The target is LSU ribosomal protein L7AE from Eubacteriales.

Target sequence: MSGSVFHLLGLSQRAGKTVSGDFAVRENIIKGKVKLLIIAADTSERIKQEYIRIGQSKKVTTKIAFTKHELGSALGKSPRAAVAIMDPNFARGIESLLEGGEA

Starting nanobody sequence: EVQLVESGGGVVQPGGSLRLSCAASGFTFRTLGLHWVRQAPGKGPEWVSSIIVILDLSLYADSVKGRFTISRDNSKNTLYLQMNSLRPEDTALYYCARTDIDARDYFDEFGGFGYSSQGTLVTVSS

Backbone model:
């Protein structure tokens, strides 16, 4: 199950459909381009609440999952506090697997 | 023990079509994903398309959306790539690949693990 999510995250990165990094994520949420926001569970509570608030302002589906290390590794990058998915198909797939993969 | 055999490549004019096949042995289609990857001369591997098996979800690189269709036939243990409206930039060696639910190397799955075979060459030239 978690391997499937990391697989989709890796595919999304290769397809050019993810952004990570604080400014890039925030900018793309504000621009309305983010379809799914994943916040690492080991991110500080203050920063989680900031991402949640910004995501809510644009009605972005937001999930808290994984560690910063796991998210970074899935993208082939250093640890990431948040990852934004820009494509609706990737977002739907990732969201479904995060919710237990009932299909 | 796991074998993937690609076929269906050839030489075709721009605008033409080809259907690639990937016959699998030694495993069932109960894996995480089935993928097509291509490598143009002098370039690194490029992801083309995938099926995420548990979701039956098909995904495509932007460069091929609307032109290529990935599909599978579980009864024949075969993966397909229907390629329409082919362009010279689609010229490449095409490989199929699989990912396991236990795979730990999520980043390199397209570049390193799935290319255990020779691939099938597609040449699109006028």
């Amino acid at each position: 199950m978690s391997g499937s999510v990391f697989h989709l995250l890796g595919l999304s990165q290769r397809a050019g459909k993810t952004v990570s990094g604080d400014f890039a994520v925030r900018e793309n949420i504000i621009k309305g381009k983010v379809k799914l926001l994943i916040i690492a569970a080991d991110t500080s509570e203050r920063i989680k609440q900031e991402y949640i608030r910004i995501g809510q302002s644009k009605k972005v589906t937001t999930k808290i999952a994984f560690t910063k290390h796991e998210l970074g590794s899935a993208l082939g990058k250093s640890p990431r506090a948040a990852v934004a998915i820009m494509d609706p198909n990737f977002a739907r797939g990732i969201e479904s697997l995060l919710e237990g993969g009932e299909a | 023990e796991v074998q993937l055999v690609e076929s269906g490549g050839g030489v075709v004019q721009p605008g033409g079509s080809l259907r690639l096949s990937c016959a699998a042995s030694g495993f069932t289609f109960r894996t995480l994903g089935l993928h097509w990857v291509r490598q143009a001369p002098g370039k690194g591997p490029e992801w083309v398309s995938s099926i995420i098996v548990i979701l039956d979800l098909s995904l495509y690189a932007d460069s091929v959306k609307g032109r290529f269709t990935i599909s599978r036939d579980n009864s024949k243990n075969t993966l397909y790539l229907q390629m329409n409206s082919l362009r010279p930039e689609d010229t490449a060696l095409y490989y199929c690949a699989r990912t396991d639910i236990d795979a730990r190397d999520y980043f390199d799955e397209f570049g390193g693990f799935g290319y255990s075979s020779q691939g099938t060459l597609v040449t699109v030239s006028s």

All structures and binding outcomes here are computed predictions, not experimental measurements.

## Design 1: L57Q

The binder's Leu57 only grazes target Asn89 and Gly93. What does L57Q do?

Result: The predicted effect is negative. No reliable binding pose emerges, so contacts cannot explain why.

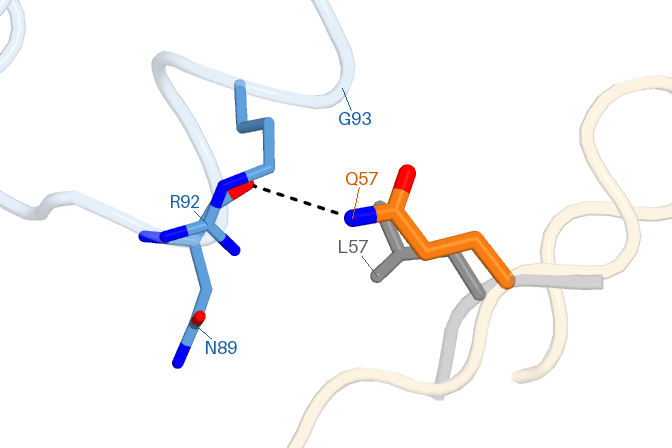
L57Q, with the old side chain gray, the new one orange, and target Asn89, Arg92 and Gly93 blue. Here and below, any dashes link polar atoms that lie close in one sampled model; some don't hold up in repeat predictions, and the text doesn't count them.

## Design 2: L59I

The binder's Leu59 rests against target Asn89 and Phe90. Does reshaping it with L59I matter?

Result: The replacement is predicted to be harmless, but is not kept. The pose shifts and Ile59 meets target Leu11, Ala15 and Phe90, apparently an even trade.

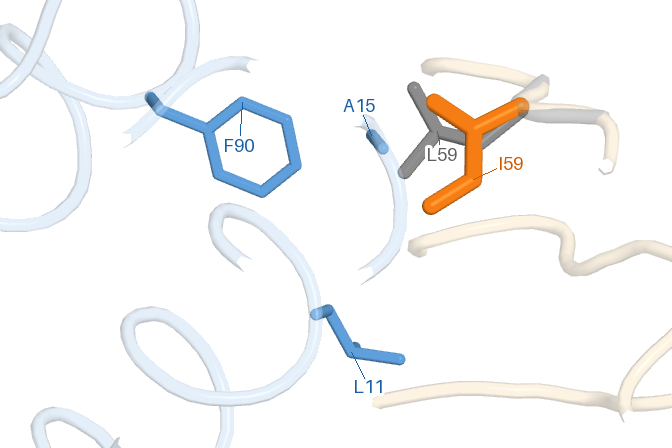
L59I near target Leu11, Ala15 and Phe90, with the old binder overlaid on the new pose.

## Design 3: I52N/F110W

Binder Ile52 touches target Leu8, and binder Phe110 touches target Leu11 and Arg14. How does I52N/F110W fare?

Result: The pair is expected to hurt, and its placement is uncertain. Polar asparagine beside leucine or tryptophan's bulk could be responsible.

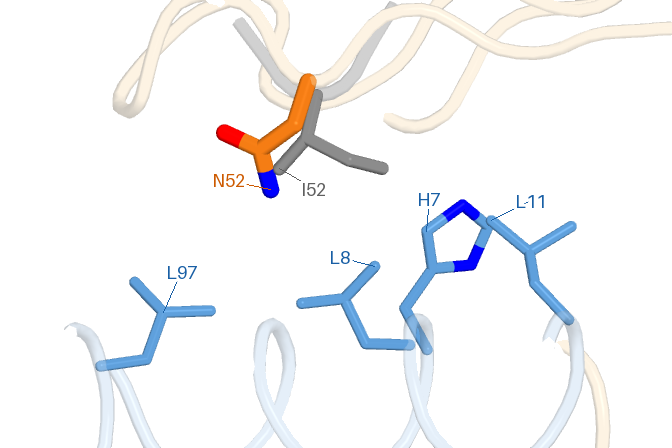
I52N overlaid on the earlier pose, near target His7, Leu8, Leu11 and Leu97.

## Design 4: H35Y

The binder's His35 lies against target His7 and hydrogen-bonds to it. What follows from H35Y?

Result: The modelled interface deteriorates, leaving no dependable pose. Tyrosine may be too long to preserve that bond.

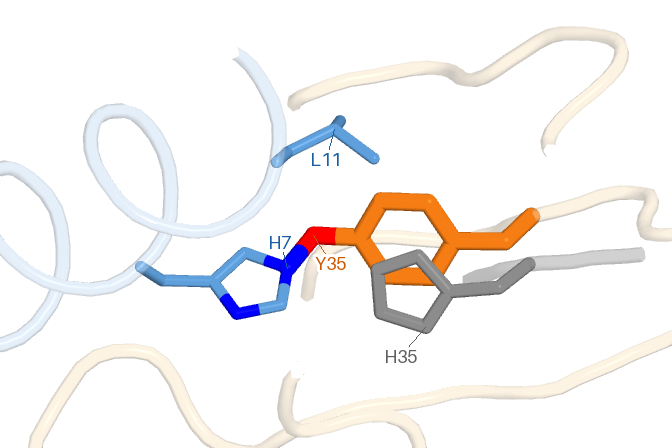
H35Y beside target His7 and Leu11.

## Design 5: L32E/F107L

Binder Leu32 contacts target Ser4. Binder Phe107 contacts target Arg14, Leu75 and Gly76, with a backbone hydrogen bond to Arg14. What about L32E/F107L?

Result: This is predicted to be harmful. The binder cannot be placed reliably, and neither replacement can be singled out.

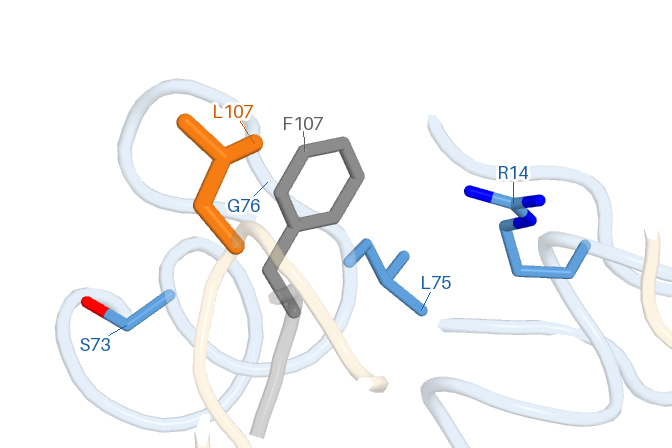
F107L with target Arg14, Ser73, Leu75 and Gly76.

## Design 6: Y106E

The binder's Tyr106 sits against target Gly3, Phe6 and His7. How does Y106E compare?

Result: It is expected to hurt, so the starting sequence remains the best design so far. No trustworthy pose appears; a charge may suit this largely uncharged patch poorly.

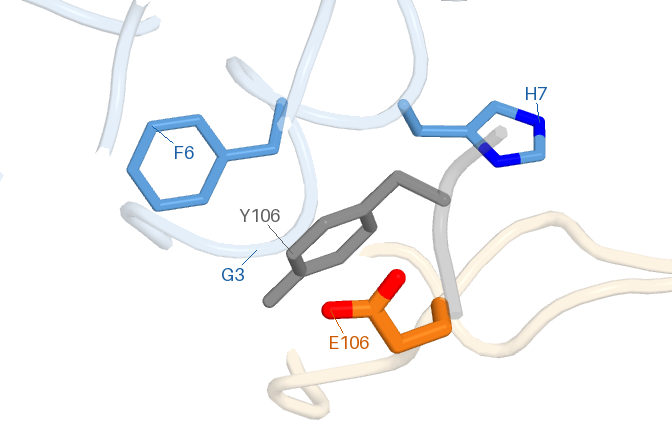
Y106E beside target Gly3, Phe6 and His7.

## Design 7: E109I

The binder's Glu109 only brushes target His7. What does E109I change?

Result: The modelled interface improves, and E109I is carried forward. Ile109 grazes target Leu11, while binder Phe107 loses its backbone bond to target Arg14. These contacts explain little, though removing a charge near a nonpolar surface may help.

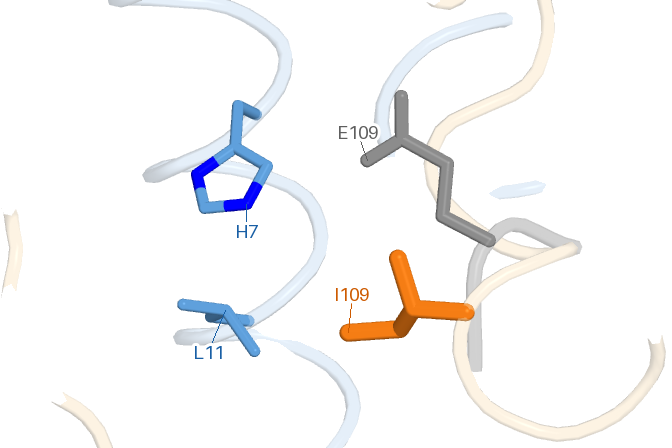
E109I near target His7 and Leu11.

## Design 8: F107V

Binder Phe107 now touches target Gln13, Arg14, Ala74, Leu75 and Gly76. What happens with F107V?

Result: The predicted effect is neutral, and Phe107 stays. Valine makes no lasting target contact, suggesting that the ring's contacts are dispensable here.

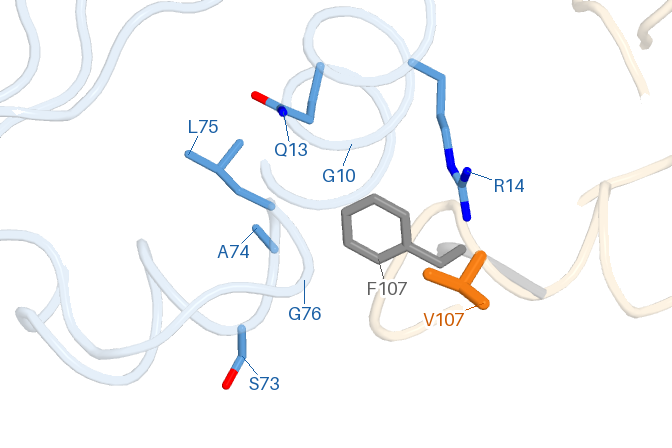
F107V with target Gly10, Gln13, Arg14 and Ser73 through Gly76.

## Design 9: Y106G

Binder Tyr106 contacts target Gly3, Phe6 and His7, and hydrogen-bonds to the Gly3 backbone. How does Y106G fare?

Result: It is predicted to be harmless, but is not adopted. Glycine merely skims target Phe6, His7 and Gly10. The earlier harm from glutamate may therefore reflect added charge more than the missing ring.

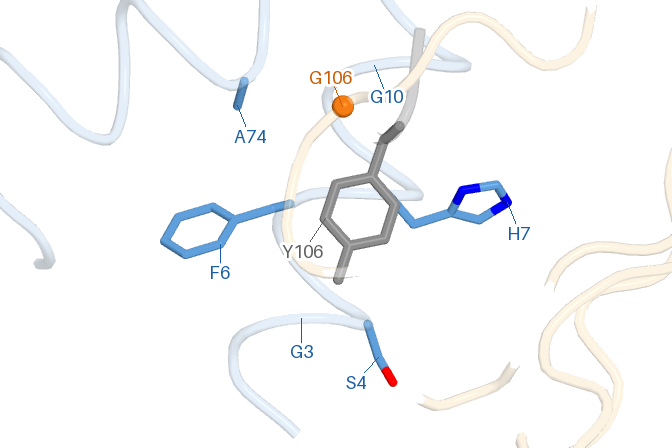
Y106G with target Gly3, Ser4, Phe6, His7, Gly10 and Ala74.

## Design 10: F110Y

The binder's Phe110 leans on target Arg14. Does adding a hydroxyl through F110Y matter?

Result: The modelled interface is about as good as before, and Phe110 stays. Tyrosine only brushes Arg14, while binder Ile54 gains contact with target Met1, perhaps compensating.

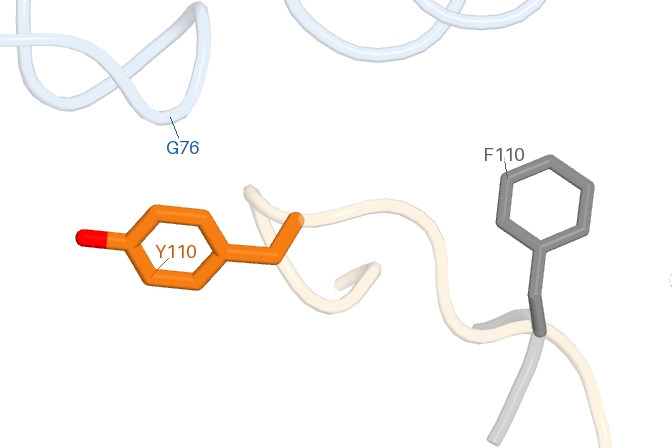
F110Y near target Gly76, with the old binder overlaid on the new pose.

## Design 11: L55I/L59F

Binder Leu55 touches target Gly93 and Leu97, and binder Leu59 touches target Asn89 and Phe90. What does L55I/L59F do?

Result: The predicted effect is positive, and both replacements join the best design so far. Each position keeps its partners, and Phe59 also reaches target Leu8. Binder Ile52 and Ile54 gain target Leu11 and Met1, respectively. Broader hydrophobic packing is a plausible reason, though neither replacement is tested alone.

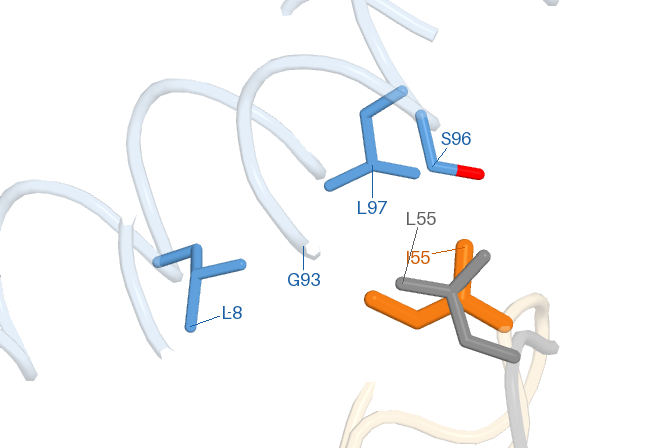
L55I with target Leu8, Gly93, Ser96 and Leu97.

## Design 12: G33F/F110E

Binder Gly33 lightly contacts target His7, while binder Phe110 rests on target Arg14. How does G33F/F110E compare?

Result: The pair is predicted to be harmful. Phe33 meets target His7 and Leu8, Glu110 finds no stable partner, and the pose shifts. Crowding at position 33 or losing the ring at 110 could explain it.

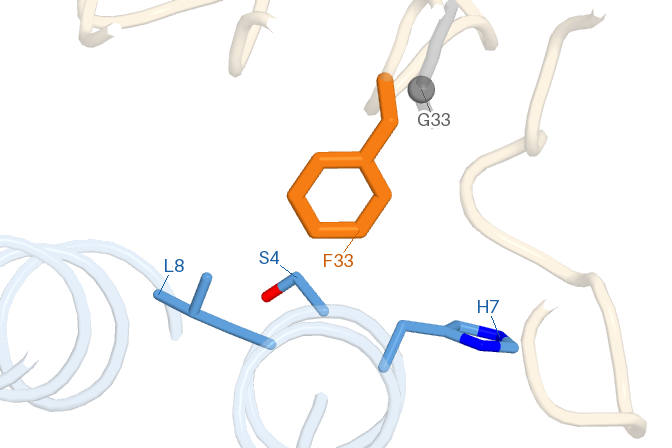
G33F beside target Ser4, His7 and Leu8.

## Design 13: F107Y

In the best design so far, binder Phe107 lies against target Arg14. What follows from F107Y?

Result: The modelled interface deteriorates. Tyrosine contacts target Leu75 and Gly76 instead, and binder Ile52 loses target Leu11. Since valine is tolerated in Design 8, accommodating the hydroxyl may cost more than leaving Arg14.

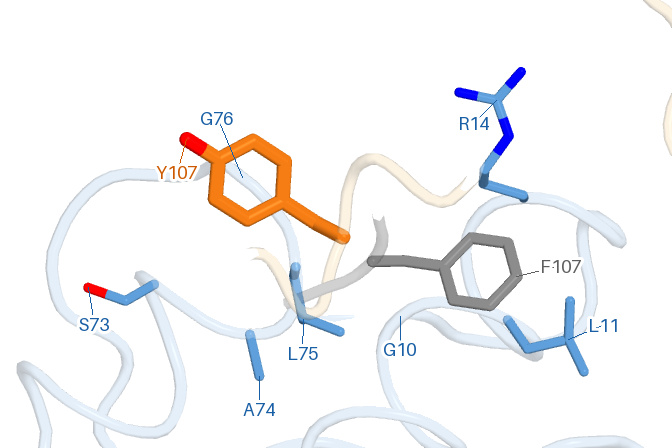
F107Y with target Gly10, Leu11, Arg14 and Ser73 through Gly76.

## Design 14: L32Q/F107N

Binder Leu32 touches target Ser4 and His7, and binder Phe107 touches target Arg14. What about L32Q/F107N?

Result: This is expected to hurt. Neither amide holds a target contact. New interactions elsewhere, including a salt bridge from binder Arg104 to target Glu70, apparently cannot make up for the two polar replacements.

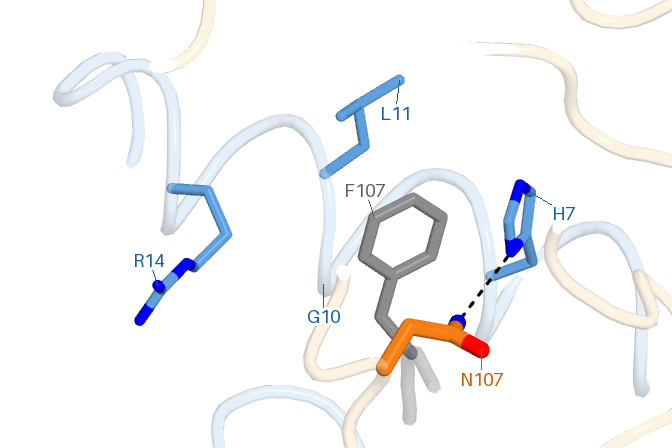
F107N with target His7, Gly10, Leu11 and Arg14.

## Design 15: D105I

The binder's Asp105 has no consistent target partner. Does D105I matter?

Result: The predicted effect is negative. Isoleucine has no partner either, and binder Ile52 loses target Leu11. The contacts offer no clear explanation.

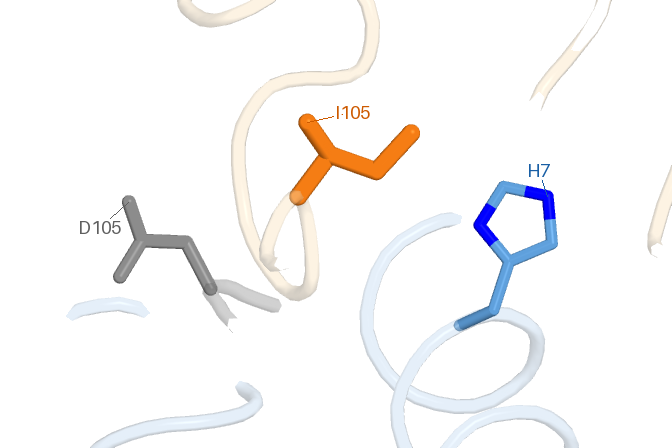
D105I near target His7.

## Design 16: I54L

The binder's Ile54 rests against target Met1. How does I54L fare?

Result: The replacement is predicted to be helpful and is kept. Leu54 switches to target Leu97, where its different branching may fit better. Binder Ile52 again loses target Leu11, so that contact seems inessential.

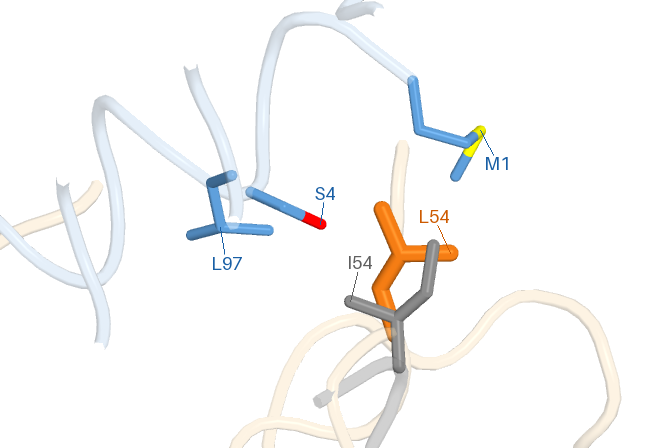
I54L with target Met1, Ser4 and Leu97.

## Design 17: L32F/D105I

Binder Leu32 now touches target Gly3 and His7, while binder Asp105 still lacks a stable partner. What does L32F/D105I do?

Result: The modelled interface deteriorates. Phe32 meets target Ser4, His7 and Leu97, and Ile105 remains unengaged. Binder His35 and Thr99 lose their hydrogen bonds to target His7, a likely cost, although either replacement could contribute.

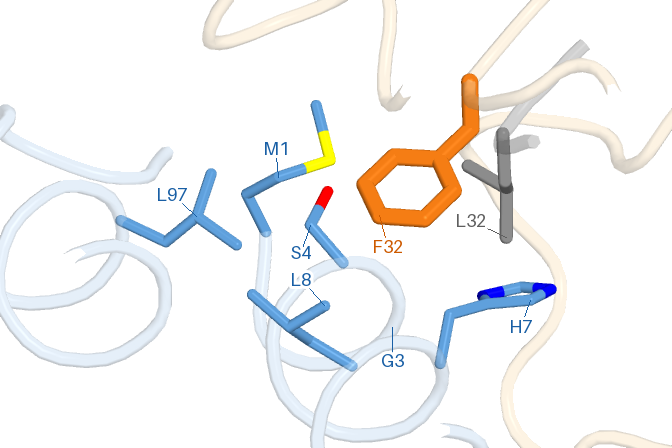
L32F with target Met1, Gly3, Ser4, His7, Leu8 and Leu97.

## Design 18: L32F

With binder Leu32 against target Gly3 and His7, what does L32F do alone?

Result: It is predicted to be harmful. Phe32 again reaches target Ser4, His7 and Leu97, and the same hydrogen bonds disappear without D105I. The larger ring probably disturbs the fit around His7.

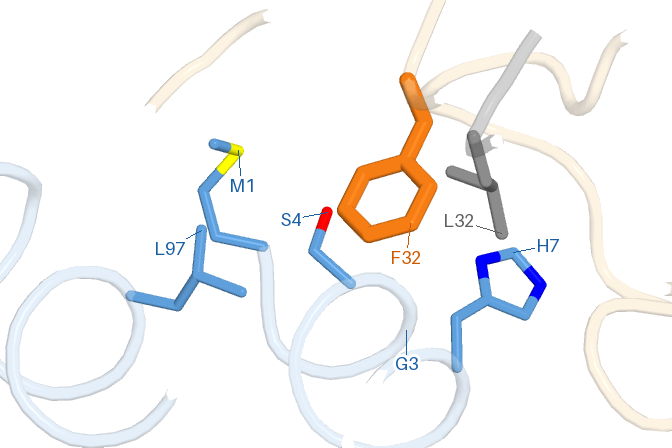
L32F with target Met1, Gly3, Ser4, His7 and Leu97.

## What the predictions favor

The best design overall carries I54L/L55I/L59F/E109I. Its predicted interface is far better than the starting one and is modelled with moderate confidence.

Final sequence: EVQLVESGGGVVQPGGSLRLSCAASGFTFRTLGLHWVRQAPGKGPEWVSSIIVLIDLSFYADSVKGRFTISRDNSKNTLYLQMNSLRPEDTALYYCARTDIDARDYFDIFGGFGYSSQGTLVTVSS

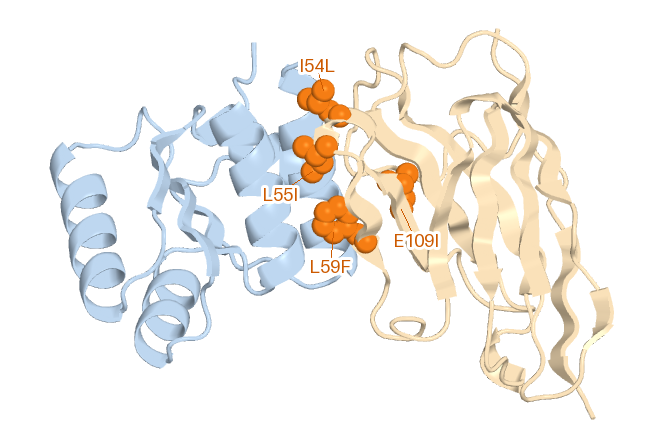
The final complex, with the target pale blue, the binder pale orange and the replaced side chains as orange spheres.

The predictions favor a binder that surrounds target His7 without crowding it, with hydrogen bonds from binder His35 and Thr99 and a leucine at position 32. They also favor hydrophobic coverage of the target's helices: binder Leu54 and Ile55 at target Leu97, binder Phe59 at target Leu8 and Phe90, binder Ile52 at target Leu8, and binder Trp47 at target Leu11 and Ala15.

Nonpolar binder Ile109 and Phe110 lie against target Arg14, and binder Asp62, never varied, keeps a salt bridge to target Lys17. The binder's rings at 106 and 107 make broad contact, yet each can shrink with little predicted effect.

On the binder, the predictions argue against phenylalanine at 32, tyrosine at 35 or 107, glutamine at 57, glutamate at 106 and isoleucine at 105. Polar replacements at 32 and 52, bulk at 33 and charge at 110 also look unfavorable, but are tested only alongside other changes.